Q: What is the target, and where does the binder sit on it?

A: It is the BRCT domain of DNA ligase from Mycoplasmopsis pulmonis. The site spans strands and neighbouring helices, where nonpolar side chains lie among charged ones.

Q: The binder is a nanobody, and each chain is numbered sequentially, without an antibody numbering scheme.

Target: IQSTKLENKTFLITGTLEKPRDFYKNLIIQNGGIISSSISKKLDYLIVGQNPGSKEKKAMELNIKIIDEEFLKKMLE

Starting binder: QLQLVESGGGLVQAGGSMRLSCAASRNFDIGYMGWHRQAPGKQRELVAKIVFKYTKYADSVKGRFTISRDNTKNTVYLQMNSLKVEDTAVYYCAAENYLLYRTYWGQGTQVTVSS

Structure prediction before any mutation:
């Protein structure tokens, strides 16, 4: 674990990001974050890439914070 | 501290149109922005919210109201068309700072729709 900047925060990735999803999943875990397998009220952040499908609509309905790759990088600065 | 400055509002005839705007101060971090409204005797309700290209509208305003966001200015707009008397309310801008886990509210602007 490289830091605690994302400690106790849950993340789900949807769509296509600049690098493979495993890169971002590992980055999140290394900074104390938790990777979720599904969208639910307990999810803190949905990371949206290109062509994300329908998960963003449910995130809007459940008041889940929608972020992009750039915002994730800003969280780690 | 993040501050929200609303503009627009006022008196409009039913069937008319009105545009609200809301600017966030320069220390605003990226998150959702949106509009809520509160009519007399009612609870404050979500009207519309936006993050990136993703929007959500209350059922009562779908097809009549459009939320948009200026990506460079932290400013959100609400275009209200085909206004009805039941749209009469105080409209509040809201913005969420994802890093501080805080929702900031504007002071509210009155929209009155006369028949």
């Amino acid at each position: 674990i490289q830091s605690t900047k994302l400690e106790n925060k849950t993340f789900l990735i949807t769509g296509t990001l600049e690098k493979p999803r495993d890169f971002y999943k590992n980055l999140i875990i290394q900074n104390g974050g938790i990777i979720s397998s599904s969208i639910s009220k307990k999810l803190d952040y949905l990371i949206v890439g290109q062509n994300p499908g329908s998960k963003e609509k449910k995130a809007m309905e459940l008041n889940i914070k929608i972020i992009d790759e750039e915002f994730l990088k800003k969280m780690l600065e | 501290q993040l501050q929200l400055v609303e503009s627009g509002g006022g008196l409009v005839q039913a069937g008319g149109s009105m545009r609200l705007s809301c600017a966030a101060s320069r220390n605003f971090d990226i998150g959702y922005m949106g509009w809520h409204r509160q009519a007399p005797g009612k609870q404050r309700e979500l009207v519309a919210k936006i993050v990136f290209k993703y929007t959500k509208y209350a059922d009562s305003v779908k097809g009549r109201f459009t939320i948009s966001r200026d990506n460079t200015k932290n400013t959100v707009y609400l275009q209200m068309n085909s206004l009805k008397v039941e749209d009469t309310a105080v409209y509040y801008c809201a913005a969420e700072n994802y890093l501080l886990y805080r929702t900031y509210w504007g002071q509210g602007t009155q929209v009155t729709v006369s028949s």

How are the variants judged?

A: Each round is compared with the reference, the best design so far. All structures and binding changes here are computed predictions, not experimental observations.

Q: What do K56H in the binder's CDR2 and Y98D and L99W in CDR3 do?

A: Predicted binding is much weaker. In the reference, K56 touches target M60 and E61, Y98 lies against target K65, I67 and F71, and L99 meets target F71 and M75. The variant has no reliable placement. A charge at 98 may suit that largely nonpolar patch poorly, but the three effects cannot be separated.

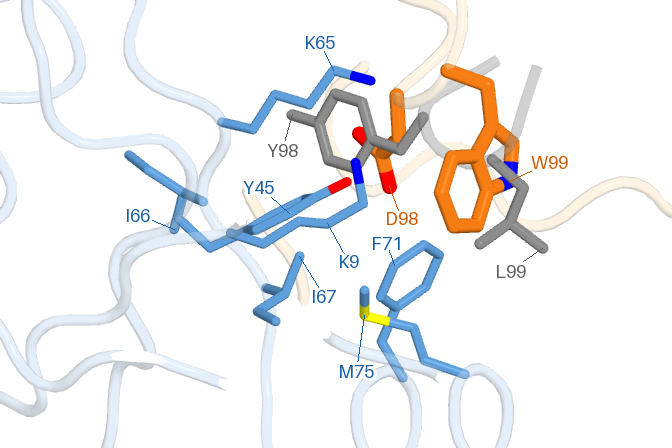
Y98D and L99W near target K65, I67, F71 and M75, with old side chains gray, new ones orange and target residues blue. Throughout, dashed lines are the polar contacts of just the one model drawn; the text follows the consensus of the predictions, so the two can differ.

Q: And Y98H, L99D and Y101W, all in CDR3?

A: This variant is also predicted to bind far more weakly, and its position is uncertain. Binder Y101 hydrogen-bonds to target K9 and Y45, which tryptophan may not reproduce, while the other replacements put more polar groups where the binder meets target F71.

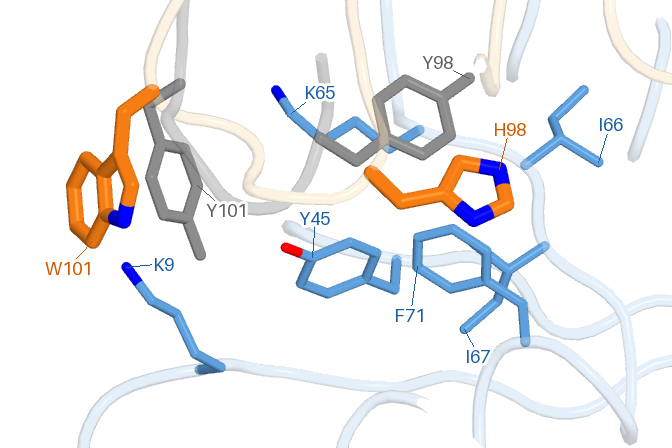
Y98H and Y101W, laid onto the earlier design's pose, near target K9, Y45, K65 and F71.

Q: What about F52I alone, in CDR2?

A: Predicted binding is weaker. The phenylalanine rests on target V48, I66, I67 and D68. Isoleucine is also nonpolar, so shape may matter, perhaps its branching next to the backbone, though its contacts cannot be assigned with confidence.

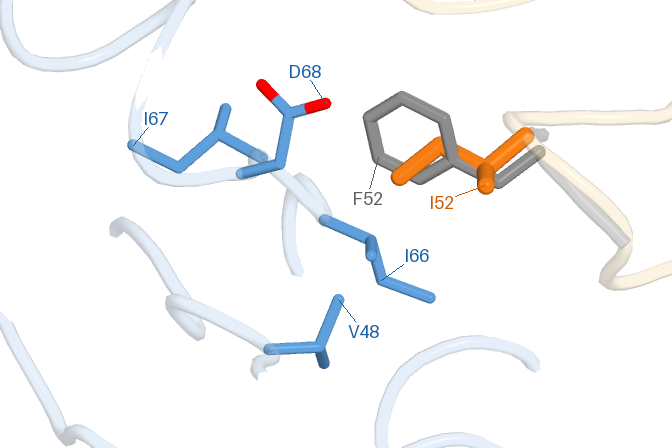
F52I beside target V48, I66, I67 and D68.

Q: How do Y54T, Y98T and L99F fare?

A: They give much weaker predicted binding, with no dependable arrangement of the complex. Binder Y54, in CDR2, covers target E56, M60 and I66. Trading two tyrosines for small threonines plausibly removes more packing than a ring at 99 can supply.

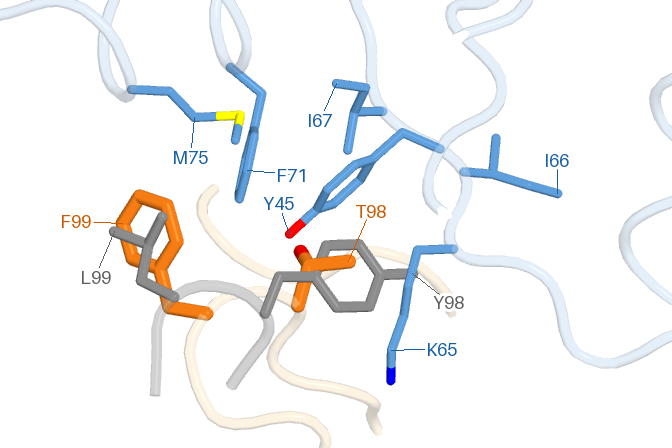
Y98T and L99F near target K65, I67, F71 and M75.

Q: What happens with Y98F?

A: It is predicted to bind more tightly and becomes the reference. The ring keeps its contacts with target K65, I67 and F71. A hydrogen bond to the backbone of target I66 goes, and the binder's backbone forms one with target Y45. The patch seems to favor the ring without its hydroxyl.

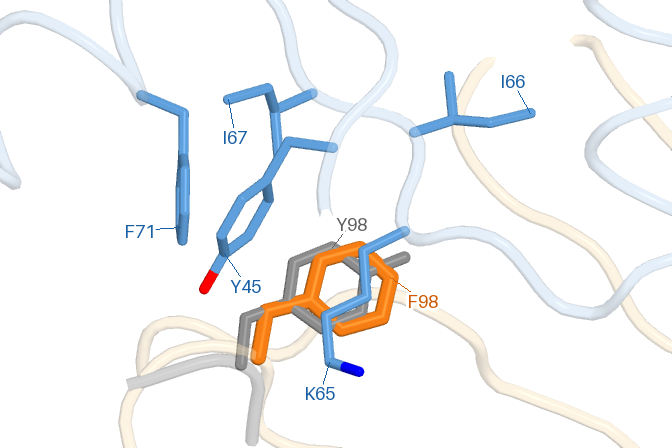
Y98F among target Y45, K65, I66, I67 and F71.

Q: With F98 in place, what of D29I and Y32A in CDR1, plus L99D?

A: Predicted binding is far weaker, and the new contacts are unresolved. In the reference, D29 grazes target F71, L99 leans on it, and Y32 touches target M60 while hydrogen-bonding to the backbone of target I64. An aspartate at 99 may be costly beside that aromatic ring, but it is not tested alone.

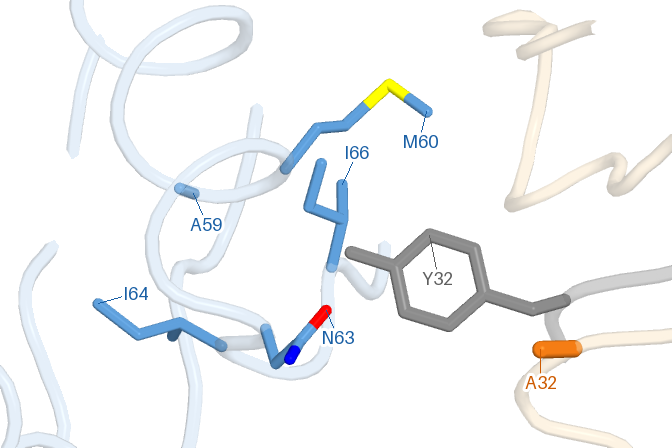
Y32A near target M60, N63, I64 and I66.

Q: What does F52N do?

A: The variant is predicted to bind much more weakly and cannot be placed reliably. Asparagine is smaller and polar, probably a poor cover for target V48, I66 and I67. Together with the milder loss for isoleucine, this suggests that binder position 52 needs nonpolar bulk.

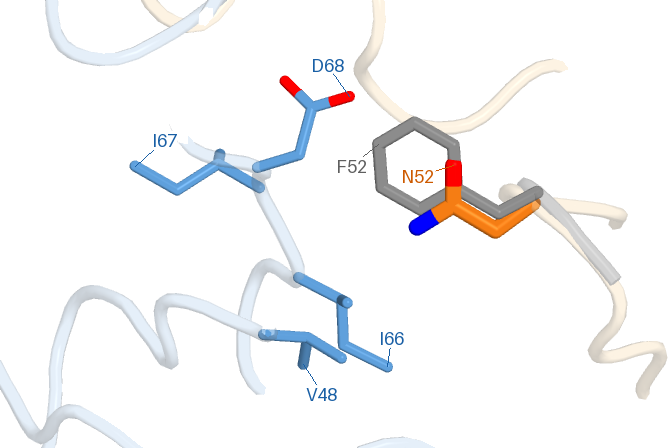
F52N beside target V48, I66, I67 and D68.

Q: And F98D by itself?

A: Predicted binding is much weaker, with no trustworthy pose. The ring that lies against target K65, I67 and F71 is gone. Aspartate might seem a partner for the lysine, but a carboxylate is costly to strip of water and probably cannot replace that packing.

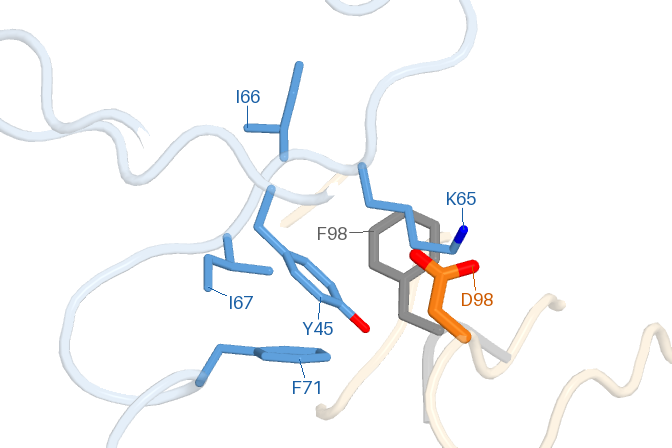
F98D among target Y45, K65, I67 and F71.

Q: How does Y54R compare?

A: It is predicted to bind far more weakly. Arginine could in principle pair with target E56, but no settled geometry emerges to support that. The tyrosine also covers target M60 and I66, which likely prefer a broad ring to a flexible, charged chain.

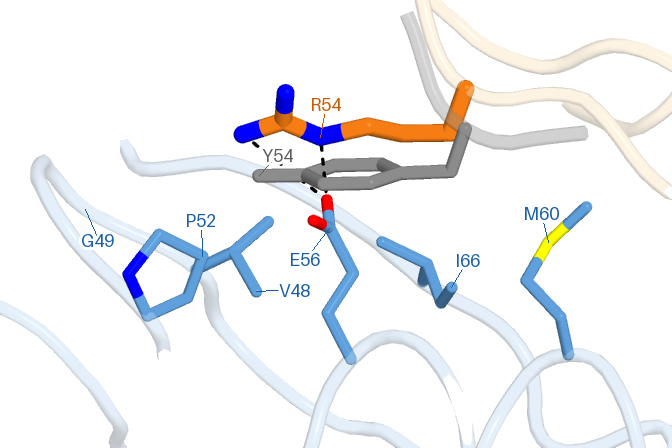
Y54R near target V48, E56, M60 and I66.

Q: What about K49S and T55F in CDR2, together with F98D?

A: Again predicted binding is much weaker, and the binder's placement is unclear. Binder K49 hydrogen-bonds to target N63 and the backbone of target M60, which serine may be too short to reach, while T55 only brushes that methionine. Since F98D is so damaging alone, this round says little about the other two.

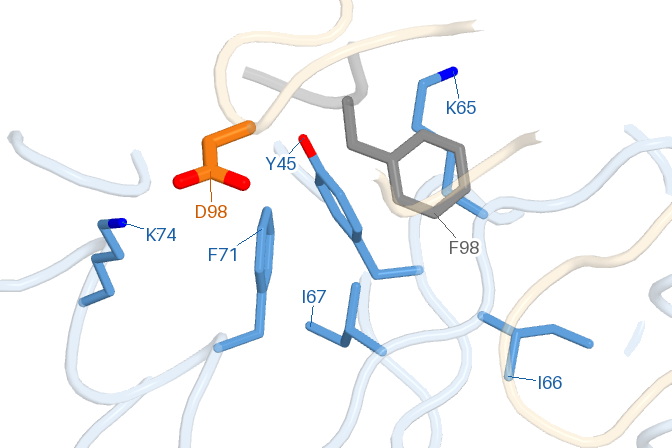
F98D, laid onto the earlier design's pose, near target K65, I67, F71 and K74.

Q: What is the result of Y54H?

A: Much weaker predicted binding. Histidine still touches target E56, M60 and I66, although binder F52 loses contact with target V48. The contacts hardly explain so large a drop; perhaps the smaller, more polar ring buries this surface less well.

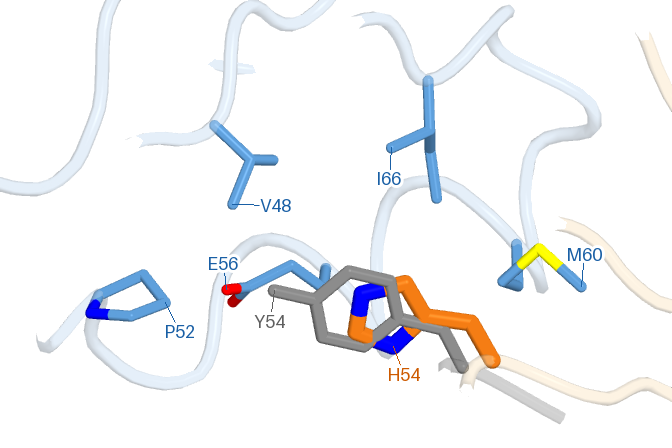
Y54H beside target V48, P52, E56, M60 and I66.

Q: And D29F, in CDR1?

A: This design is predicted to bind much more tightly, and it is the new reference, carrying F29 and F98. Where aspartate only skims target F71, phenylalanine sits against target F71, K74 and M75. It probably extends the nonpolar interface along that helix, where even the lysine offers a hydrocarbon stretch.

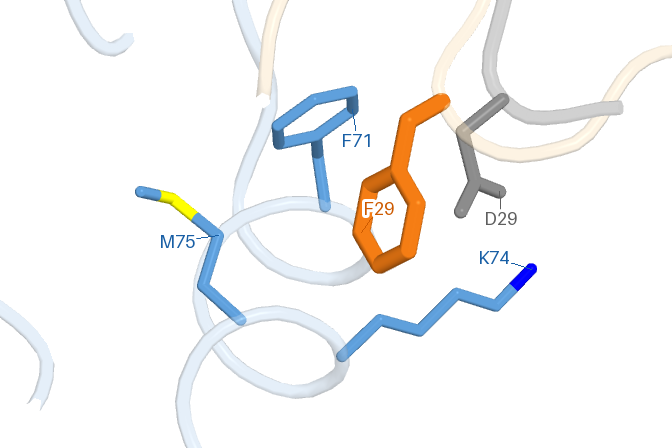
D29F beside target F71, K74 and M75.

Q: What does Y101L do in CDR3?

A: Predicted binding is weaker. In this reference, Y101 rests on target K9 and K65 and hydrogen-bonds to target D44. Leucine keeps only the K65 contact, and the salt bridge from binder E96 to that lysine also disappears. This polar edge seems to suit tyrosine's reach and hydroxyl.

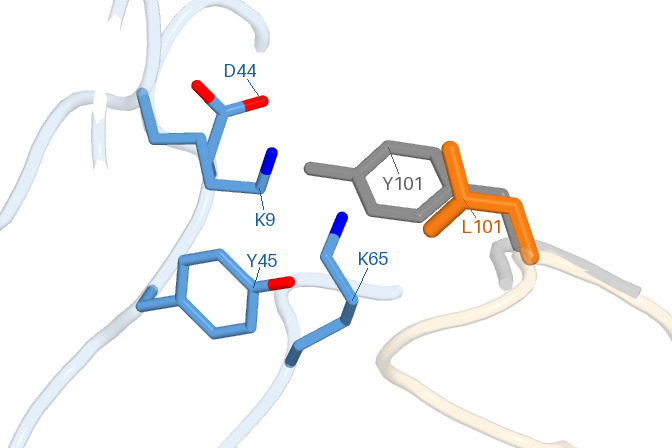
Y101L near target K9, D44, Y45 and K65.

Q: How about Y32A, F52L and F98W together?

A: Predicted binding is essentially unchanged, so the reference stays. A32 leaves target M60 and I64, L52 loses target V48, and W98 keeps target K65, I67 and F71 but loses Y45 and I66. Binder K49 also gives up its hydrogen bonds. New contacts, from binder V51 to target M60 and binder L99 to target F71, may compensate.

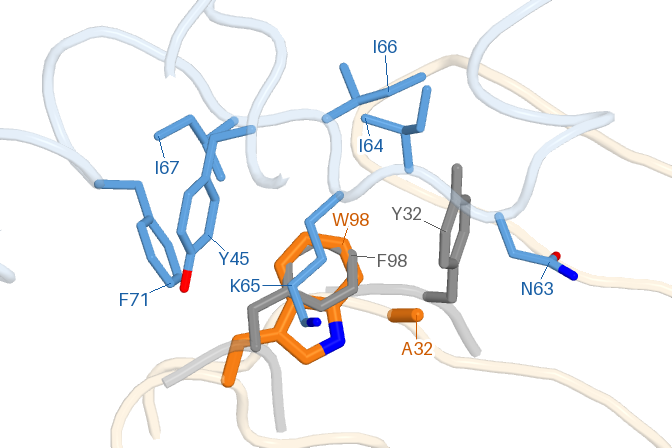
F98W and Y32A near target Y45, I64, K65, I67 and F71.

Q: And F52L with Y54F and F98Y?

A: That combination is predicted to bind more weakly. L52 touches only target I67 and D68, while F54 adds target V48. Binder V51 gains target M60, but binder Y32 and K56 lose it, and Y32 loses its hydrogen bond. F98Y undoes an earlier gain and may contribute, though nothing here isolates it.

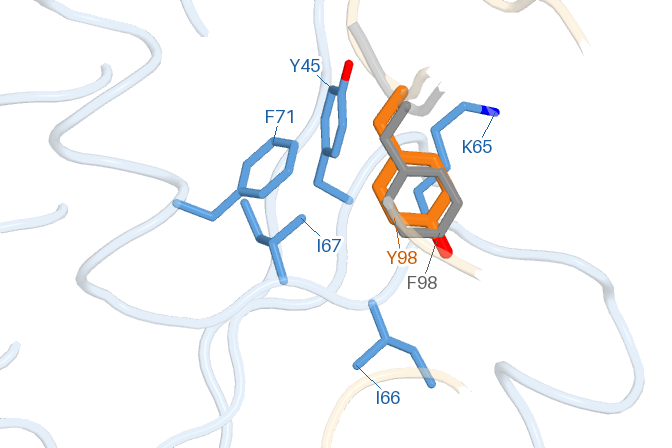
F98Y among target Y45, K65, I66, I67 and F71.

Q: What comes of F28S in CDR1, combined with Y32A and F52L?

A: Predicted binding is stronger, and all three replacements enter the reference. Binder position 28 has no lasting target contact before or after. A32 again loses the tyrosine's contacts, and L52 holds target I66, I67 and D68 without V48. Target M60 gains binder V51 but loses binder K49 and K56. These contacts do not explain the improvement, and no single replacement can take the credit.

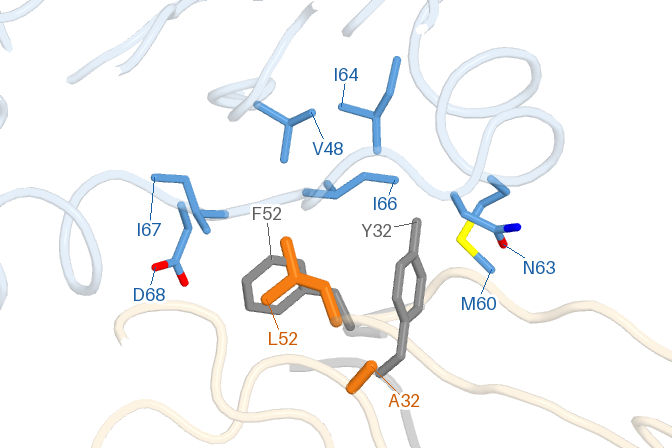
F52L and Y32A near target V48, M60, I64, I66, I67 and D68.

Q: What does F29D do on this background?

A: It is predicted to bind more weakly, so F29 stays. Aspartate makes only glancing contact with target F71 and K74 and none with M75. Binder L99 picks up target F71, apparently without making up the loss. This agrees with the earlier single replacement at 29.

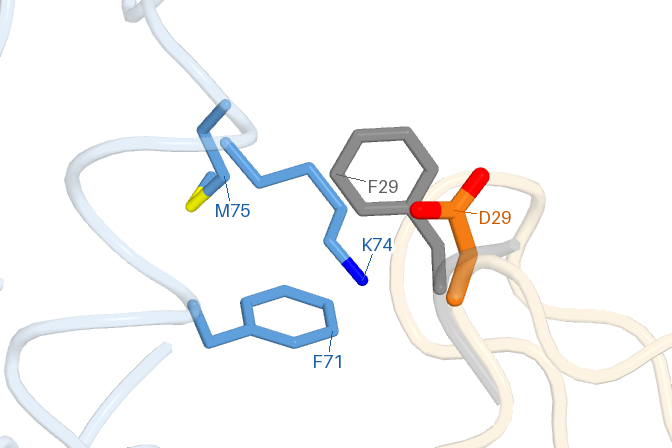
F29D beside target F71, K74 and M75.

Q: Which design is best overall?

A: The one with F28S, D29F, Y32A, F52L and Y98F. It is predicted to bind much more tightly than the start, with a confidently modelled interface.

Its sequence: QLQLVESGGGLVQAGGSMRLSCAASRNSFIGAMGWHRQAPGKQRELVAKIVLKYTKYADSVKGRFTISRDNTKNTVYLQMNSLKVEDTAVYYCAAENFLLYRTYWGQGTQVTVSS

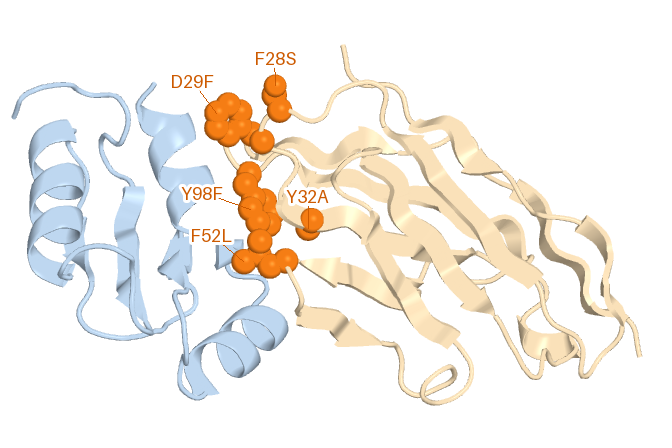
The whole final complex, with the target pale blue, the binder pale orange and side chains that differ from the start as orange spheres.

Q: So what does this target want from a binder?

A: The predictions favor nonpolar cover around target F71, with phenylalanine at binder 29 reaching target K74 and M75, and another at 98 lying on target K65 and I67. They favor tyrosine at 54, over target V48, E56, M60 and I66, and phenylalanine or leucine at 52, although leucine appears only alongside other replacements. At the polar edge, tyrosine is preferred to leucine at 101, near target K9 and D44. Binder V51 adds packing and binder K49 hydrogen-bonds to target N63, but neither is tested alone.

They argue against aspartate at binder 29 or 98, asparagine or isoleucine at 52, and arginine or histidine at 54. A nearby opposite charge on this target appears to be a poor reason to give up a well-packed ring.